Client: This site poses a mixed chemical problem: exposed hydrophobic side chains and a tyrosine ring lie among acidic and basic residues. How does a nanobody cover the greasy parts without burying a charge that has no partner? The target is the small subunit of nitrite reductase (NAD(P)H) from Paenibacillus.

Target sequence: MQATDMEGYQQIGRTADFPRRLGKTVRIGTIELAVFQTTEGEIFALENRTPHPKGGTLAEAIVSGRSIYCPMRDLKIDLASGRVQEPDTGRAQVYPVTVEGGQVYVKVKT

Starting nanobody: QVQLVESGGGLVQAGGSLRLSCTASGRISDDYLMAWFRQAPGKEREFLATVQWGDGDTYYMDSVKGRFTISRDKGKNTVYLQMDSLKPEDTAVYYCTAVNLGDVSKKYWGQGTQVTVSS

Predicted starting complex, target first:
Amino acid sequence: MQATDMEGYQQIGRTADFPRRLGKTVRIGTIELAVFQTTEGEIFALENRTPHPKGGTLAEAIVSGRSIYCPMRDLKIDLASGRVQEPDTGRAQVYPVTVEGGQVYVKVKT
Amino acid sequence: QVQLVESGGGLVQAGGSLRLSCTASGRISDDYLMAWFRQAPGKEREFLATVQWGDGDTYYMDSVKGRFTISRDKGKNTVYLQMDSLKPEDTAVYYCTAVNLGDVSKKYWGQGTQVTVSS
Repeated sequence: MQATDMEGYQQIGRTADFPRRLGKTVRIGTIELAVFQTTEGEIFALENRTPHPKGGTLAEAIVSGRSIYCPMRDLKIDLASGRVQEPDTGRAQVYPVTVEGGQVYVKVKT
Repeated sequence: QVQLVESGGGLVQAGGSLRLSCTASGRISDDYLMAWFRQAPGKEREFLATVQWGDGDTYYMDSVKGRFTISRDKGKNTVYLQMDSLKPEDTAVYYCTAVNLGDVSKKYWGQGTQVTVSS
């Protein structure tokens, strides 16, 4: 792992620390993330806030394929892009994730 | 097409317990997420808990965690909400929902059942 390739990345745990059907909240400074692992083992990190105008947390969303369903706001969201499935609108902020040797890193702004 | 009918609501004193039932007509496939919501007068509808029909995995909002238990019985085509340590703030109409996670346009609501918690 080269230092320049990992600039801005923070270690948030191991892949085994993240459940496969549910999100897990991770805090890095003032940023609160919802981290999801799919049944295929992919890991995604989103801001822990729904893109719905009324807000709310996203970590309680249920993983289905490469999407999540948020029952609080009735939104289906693509994990890779953060886009809300039509006819609903919105986009959740997605943070880059890298897995190295079973360790999970997320890139957060400064 | 799925129809949901809630039952088990009523009047109970603070500290008491109630068990709500939600019986589905029609087949509930393993893709479905079952949930309970409630709505108190003058307030927005509040999400409480989910159970995945297929494997029984559950999730609870902090407001009810430790006091409410969601479960399902595939043989009876029924979802339950066991409510313990009830408070006057729990007074609301409680709704059961079913959403197909593969096709979220397939979403169904029950008619609701009133729970009233007296102090």

Consultant: All structures and outcomes here are computed predictions, with no measurement behind them. Numbering runs sequentially along each chain, not by an antibody scheme.

The starting design is our first reference, the running best against which substitutions are judged. Its Leu33, Val99, Leu101 and Val104 gather around target Tyr69, while its Phe47 and Thr50 rest on target Pro71. Binder Glu44, Asp55 and Lys107 form salt bridges with target Lys54, Arg21 and Asp74, respectively.

Client: What do Thr58→Ala in CDR2 and Val104→Trp in CDR3 do in the first round?

Consultant: The prediction is essentially unchanged, so the reference stays. Neither residue at 58 holds a steady contact, and tryptophan lies against target Tyr69 and Lys76 as valine does. New framework contacts with target Pro71 and Arg73 bring no net gain.

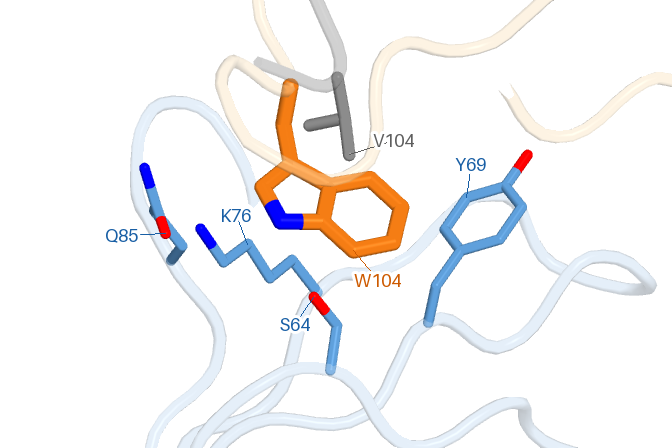
Val104→Trp near target Tyr69 and Lys76, with the old side chain gray, the new one orange and target residues blue. In every panel, a dashed line is a polar contact in that particular model; the description keeps to bonds found in a majority of the models.

Client: What about Thr50→Phe in CDR2 with Leu101→Arg in CDR3?

Consultant: That pair comes out far behind in the prediction. In the reference, Thr50 meets target Pro71, while Leu101 lies on target Tyr69 and makes a backbone hydrogen bond to Lys76. The variant has no reliable placement, so crowding at 50 and a misplaced charge at 101 are only possibilities.

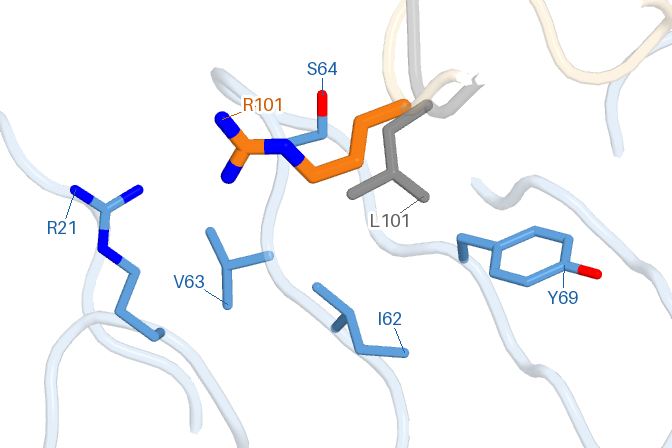
Leu101→Arg near target Ile62, Ser64 and Tyr69.

Client: And Tyr59→Arg in CDR2 with Leu101→His?

Consultant: The modelled interface deteriorates. The original residues lean on target Glu60 and Tyr69, respectively. Arginine might seem a natural partner for that glutamate, but the complex is too uncertain to show any pairing.

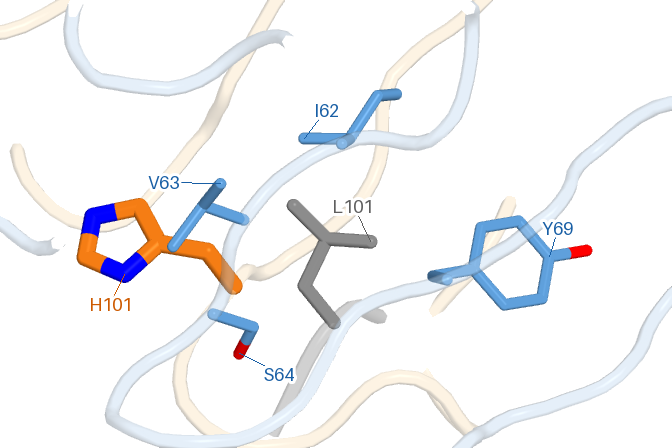
Leu101→His beside target Ile62, Ser64 and Tyr69.

Client: How do Gln52→Tyr, Asp57→Ser and Tyr59→Asn, all in CDR2, fare?

Consultant: The modelled interface improves greatly, and all three enter the reference. Tyr52 lies against target Arg21, replacing glutamine's hydrogen bond, while Ser57 only grazes that arginine, as aspartate does. Asn59 keeps the contact with target Glu60 and adds a hydrogen bond to its backbone, and binder Met61 now reaches Glu60 too. An aromatic ring suits arginine's flat, charged end, and a short amide suits exposed backbone, but no single substitution can take the credit.

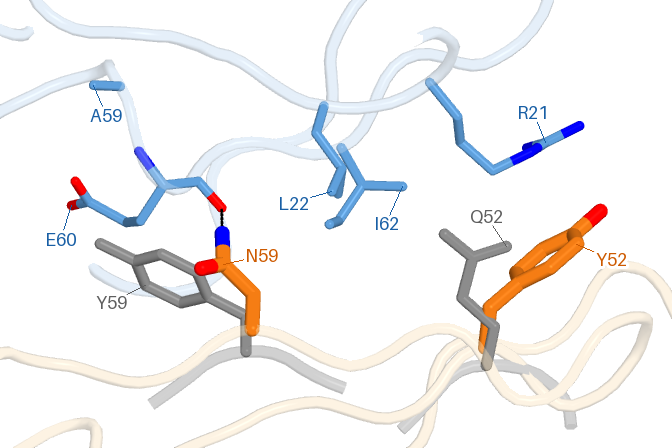
Tyr59→Asn and Gln52→Tyr with target Arg21 and Glu60.

Client: What follows from Asp55→Ser in CDR2, with Leu101→Phe and Gly102→Tyr in CDR3?

Consultant: The design falls far behind in the prediction. It gives up Asp55, which pairs with target Arg21, and puts rings where Leu101 fits against target Ser64 and Tyr69 and Gly102 skims Lys76. With no dependable pose, the cause stays open.

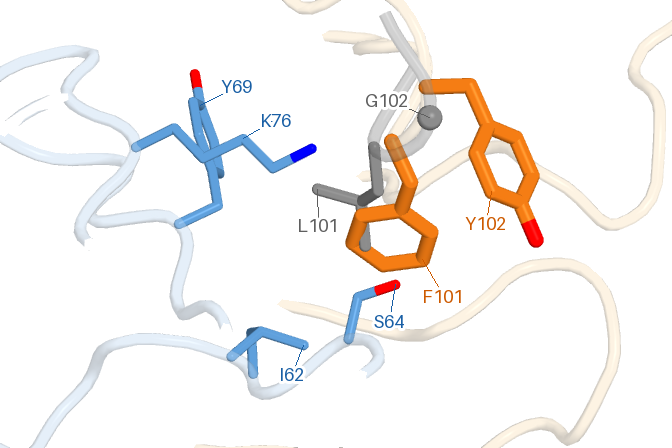
Leu101→Phe and Gly102→Tyr near target Ser64, Tyr69 and Lys76.

Client: Suppose the round is Tyr52→His, Asn59→Asp and Gly102→Leu.

Consultant: The modelled interface deteriorates sharply. His52 still meets target Arg21, and Leu102 hardly reaches Lys76. Asp59 leaves target Glu60 for Leu22 and Ile62, losing the backbone hydrogen bond, and binder Thr50 comes off Pro71. Repulsion between the aspartate and glutamate is a plausible contributor.

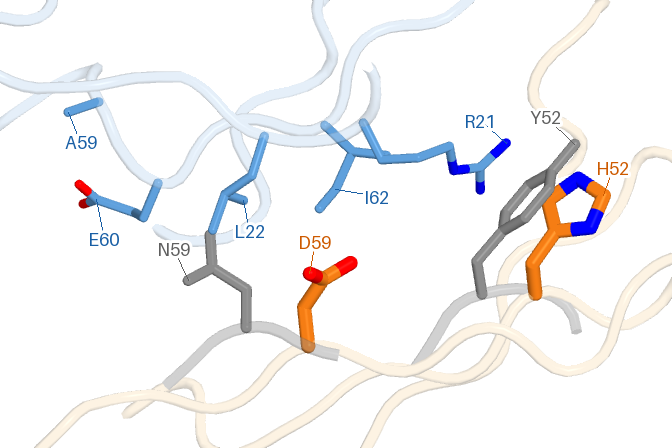
Asn59→Asp and Tyr52→His with target Arg21, Leu22, Glu60 and Ile62.

Client: What about Thr58→Ala together with Gly102→Leu?

Consultant: This comes out ahead in the prediction and becomes the reference. Position 58 only brushes target Leu22 before and after, and position 102 trades a faint contact with target Lys76 for one with Ser64. Such marginal contacts do not explain the gain.

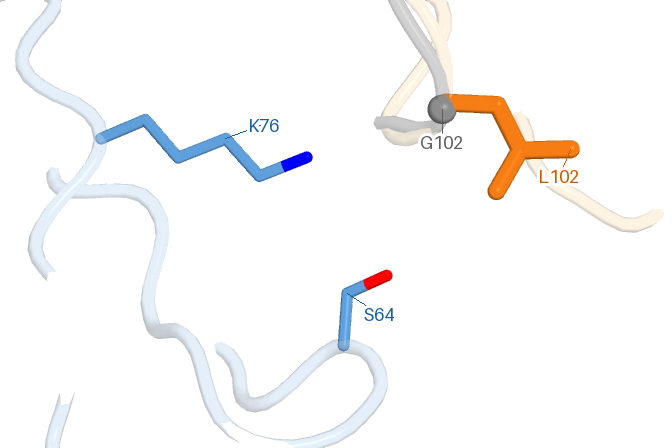
Gly102→Leu near target Ser64 and Lys76.

Client: And Thr50→Ser with Tyr52→Met?

Consultant: The prediction stays about level, and neither is kept. Serine lets go of target Pro71, and methionine lies on target Ile62 instead of Arg21. Binder Leu33 picks up Pro71 and binder Leu101 picks up Ile62, which may compensate.

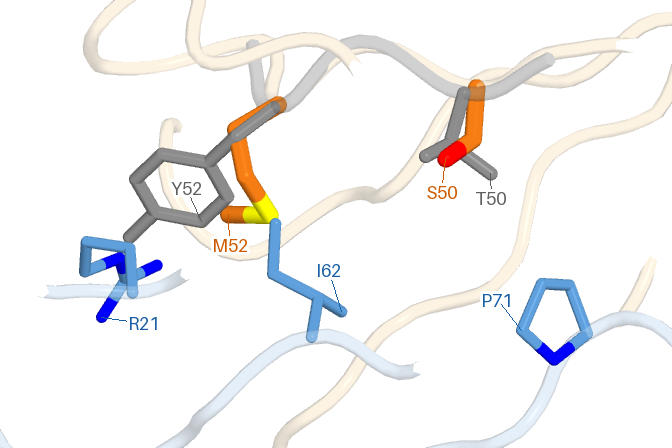
Tyr52→Met and Thr50→Ser with target Arg21, Ile62 and Pro71.

Client: What happens with Asn59→Tyr and Val104→Trp?

Consultant: They come out far behind in the prediction. Tyr59 sits on target Arg21 and Leu22 instead of Glu60. Trp104 keeps valine's partners, but binder Leu101 loses target Ser64 and its hydrogen bond to Lys76, and binder Thr50 loses Pro71. Since the first round tolerates tryptophan, tyrosine is the likelier cause, though the surrounding sequence differs.

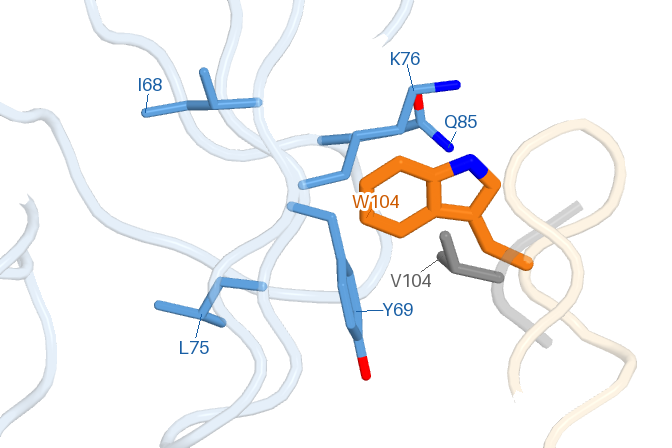
Val104→Trp among target Tyr69, Lys76 and Gln85.

Client: How about Ser57→Asn and Leu101→Asn?

Consultant: The modelled interface deteriorates greatly. Ser57 rests on target Leu22 in the current reference, whereas Asn57 only skims it. Asn101 hydrogen-bonds with target Val63 and Ser64 but abandons Tyr69 and Lys76. The new polar bonds apparently cannot make up for the lost packing.

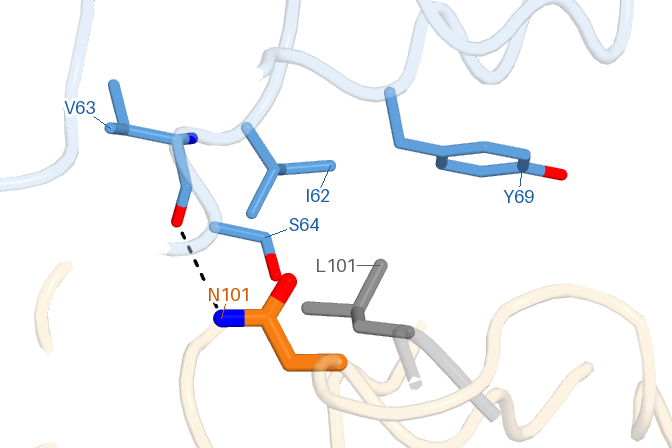
Leu101→Asn beside target Val63, Ser64 and Tyr69.

Client: What of Leu33→Arg in CDR1, with Tyr52→Phe and Leu101→Phe?

Consultant: In the prediction, that lands far behind. Leu33 normally covers target Ile62 and Tyr69, probably a poor setting for a charge. The residues facing target Arg21 and Ser64 change too, and the binder's position is too uncertain to assign blame.

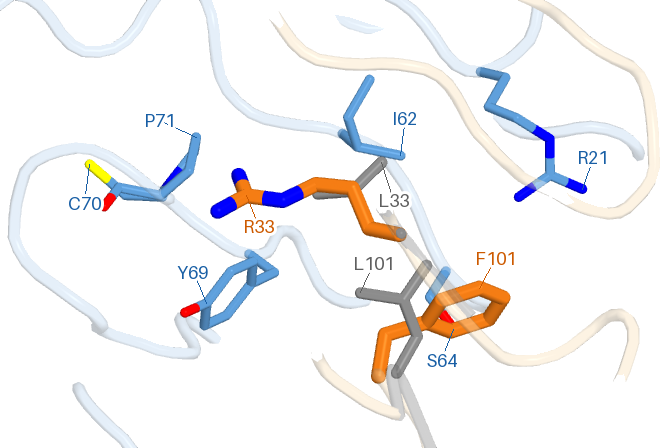
Leu33→Arg and Leu101→Phe, laid onto the earlier design's pose, near target Ile62 and Tyr69.

Client: And Leu33→Arg paired with Val104→Ala?

Consultant: The modelled interface deteriorates severely. Arg33 finds a salt bridge with target Asp74 but leaves Ile62 and Tyr69, while Ala104 has no steady hold on Tyr69 or Lys76. The binder also loses its Glu44 salt bridge and Thr50 contact. One new charge pair seems a poor trade for so much cover.

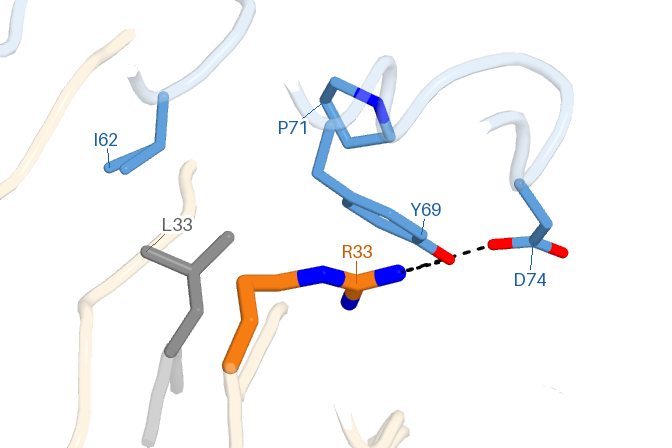
Leu33→Arg with target Ile62, Tyr69 and Asp74.

Client: Where do Leu33→Gln, Ser57→Thr and Leu101→Met leave things?

Consultant: Roughly even in the prediction, so the reference stands. Gln33 leaves target Tyr69 but stays on Ile62 and hydrogen-bonds to its backbone. Thr57 touches target Arg21 as well as Leu22. Met101 preserves leucine's contacts, including the backbone bond to target Lys76, plausibly because it is similarly hydrophobic and flexible. Elsewhere, contacts are both gained and lost.

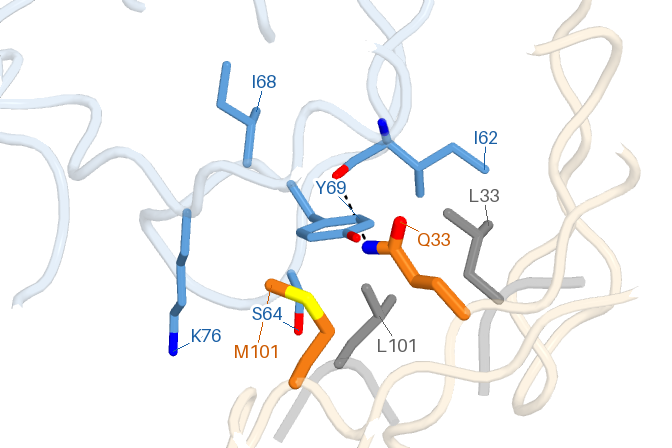
Leu101→Met and Leu33→Gln near target Ile62, Tyr69 and Lys76.

Client: What do Tyr52→Arg and Ser57→Asn give?

Consultant: A design far behind in the prediction. Arg52 lies on target Leu22 instead of Arg21, perhaps because like charges repel. Asn57 exchanges serine's contact with target Leu22 for a glancing one with Gly23, and binder Leu101 slips off Ser64.

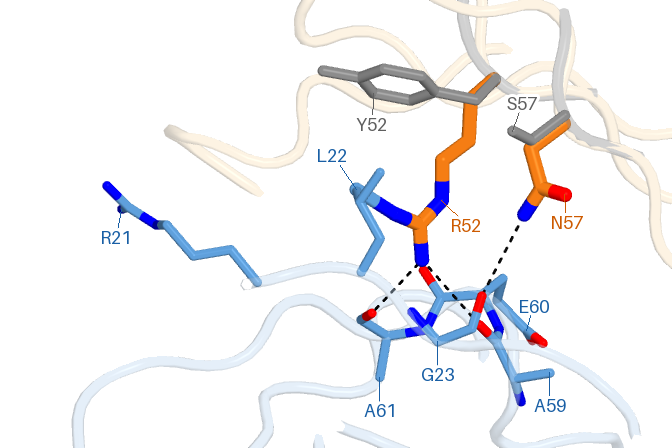
Tyr52→Arg and Ser57→Asn near target Arg21, Leu22 and Gly23, with the old binder laid onto the new pose.

Client: And a round of Leu33→Phe, Ser57→Thr and Asn59→Glu?

Consultant: The modelled interface deteriorates by a wide margin. Phe33 keeps target Tyr69 but loses Ile62, Thr57 shifts from target Leu22 to Arg21, and Glu59 moves from target Glu60 to Leu22. Both acids tried at 59 thus leave Glu60, which fits repulsion without proving it.

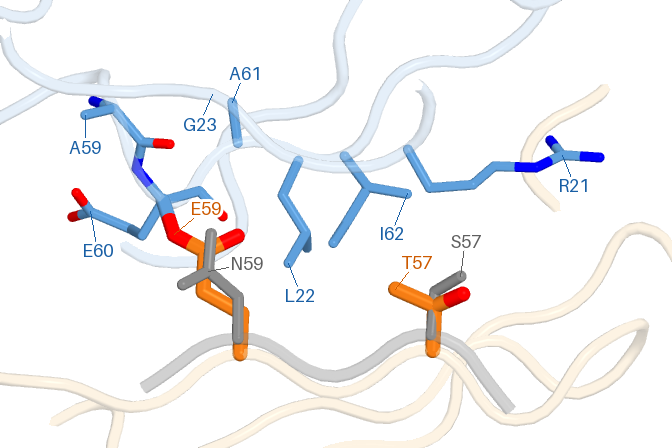
Asn59→Glu and Ser57→Thr with target Arg21, Leu22 and Glu60.

Client: How do Thr50→Met and Asp55→Gln fare?

Consultant: They drop far behind in the prediction. No trustworthy pose emerges, but in the reference Asp55 now only grazes target Arg21, while Thr50 sits against Pro71. As with phenylalanine, a large side chain at 50 may lack room.

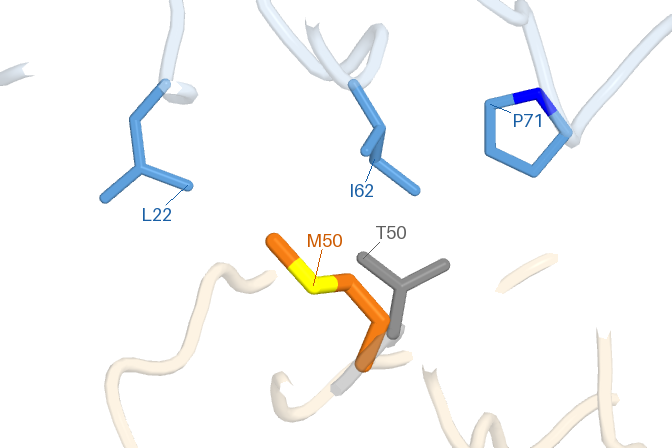
Thr50→Met near target Leu22, Ile62 and Pro71.

Client: What about Ser57→Arg with Asn59→Phe?

Consultant: Here the modelled interface deteriorates steeply. Arg57 scarcely meets serine's partner, target Leu22. Phe59 stays on target Glu60, but binder Met61 loses that residue and binder Thr50 loses Pro71. The added bulk may hold these neighbours away.

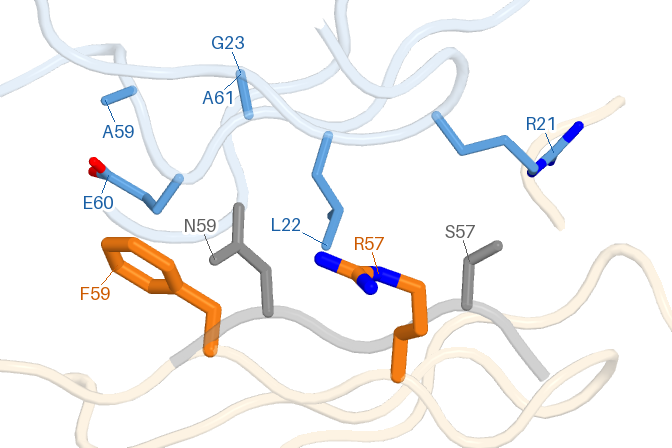
Asn59→Phe and Ser57→Arg beside target Leu22 and Glu60.

Client: And Tyr52→Phe with Asn59→Tyr?

Consultant: The prediction puts them far behind. Phe52 retains target Arg21 and adds Ile62, while Tyr59 again leaves target Glu60 for Arg21 and Leu22. Binder Thr50 moves from target Pro71 to Ile62, and binder Met61 loses Met72. Both returns to tyrosine accompany large losses, suggesting a poor fit at 59.

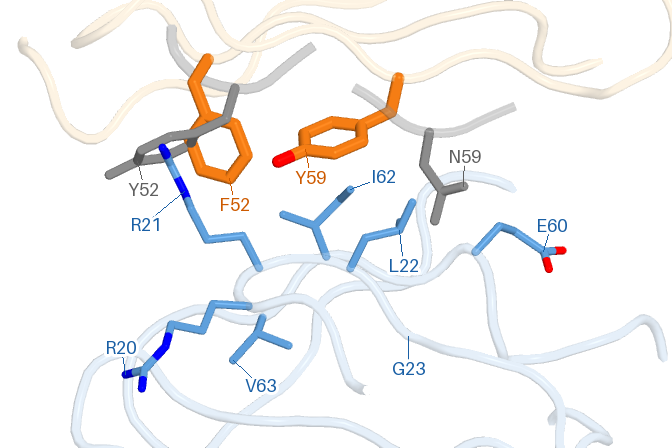
Asn59→Tyr and Tyr52→Phe with target Arg21, Leu22, Glu60 and Ile62.

Client: What comes of Asp55→Pro and Val104→Ser?

Consultant: The modelled interface deteriorates greatly. Pro55, like aspartate, only brushes target Arg21. Ser104 gives up target Tyr69 and Lys76 for a faint touch on Gln85. Lost hydrophobic packing is a likely reason, though proline could also strain CDR2.

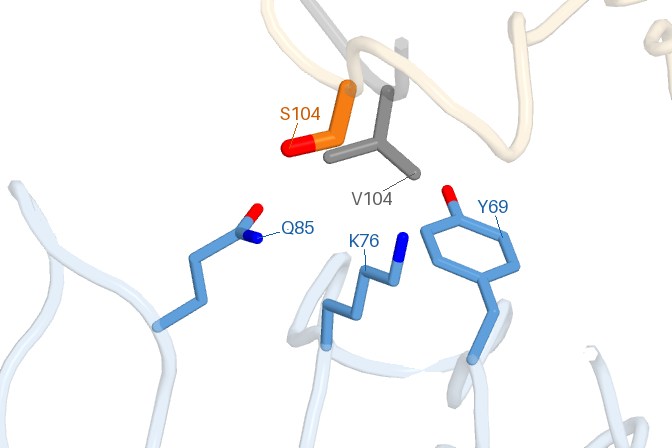
Val104→Ser near target Tyr69, Lys76 and Gln85.

Client: Which design is best overall?

Consultant: The one carrying Gln52→Tyr, Asp57→Ser, Thr58→Ala, Tyr59→Asn and Gly102→Leu. It comes out far ahead of the start in the prediction, with a confidently modelled interface.

Final nanobody: QVQLVESGGGLVQAGGSLRLSCTASGRISDDYLMAWFRQAPGKEREFLATVYWGDGSANYMDSVKGRFTISRDKGKNTVYLQMDSLKPEDTAVYYCTAVNLLDVSKKYWGQGTQVTVSS

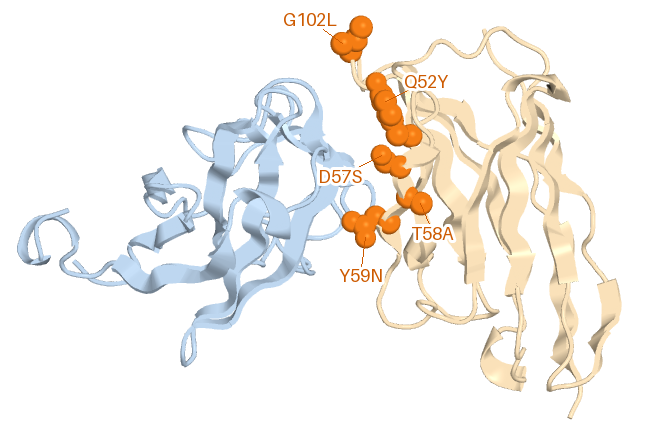
The whole final complex, with the target pale blue, the binder pale orange and side chains that differ from the start as orange spheres.

Client: So what does this target want from a binder?

Consultant: Every round combines substitutions, so the preferences at single positions are inferences. The predictions favor aliphatic cover for target Tyr69, supplied by binder Leu33, Val99, Leu101 and Val104, with a backbone hydrogen bond from 101 to target Lys76. Glutamine at 33 and methionine at 101 appear tolerable. Target Pro71 takes binder Phe47 and a small residue at 50, and many losing variants break the Thr50 contact.

In CDR2, the predictions favor tyrosine at 52 against target Arg21, a small side chain at 57 beside target Leu22, and compact, neutral asparagine at 59 against target Glu60, supported by framework Met61. Binder Glu44 and Lys107 supply the opposite charges for target Lys54 and Asp74. Ala58 and Leu102 are favored as a pair, for no evident contact reason.

The predictions argue against bulk at 50, acids or aromatic rings at 59, and arginine at 33, 52 or 57. They also disfavor asparagine at 57, polar or aromatic side chains at 101, and shrinking 104 until it no longer covers target Tyr69.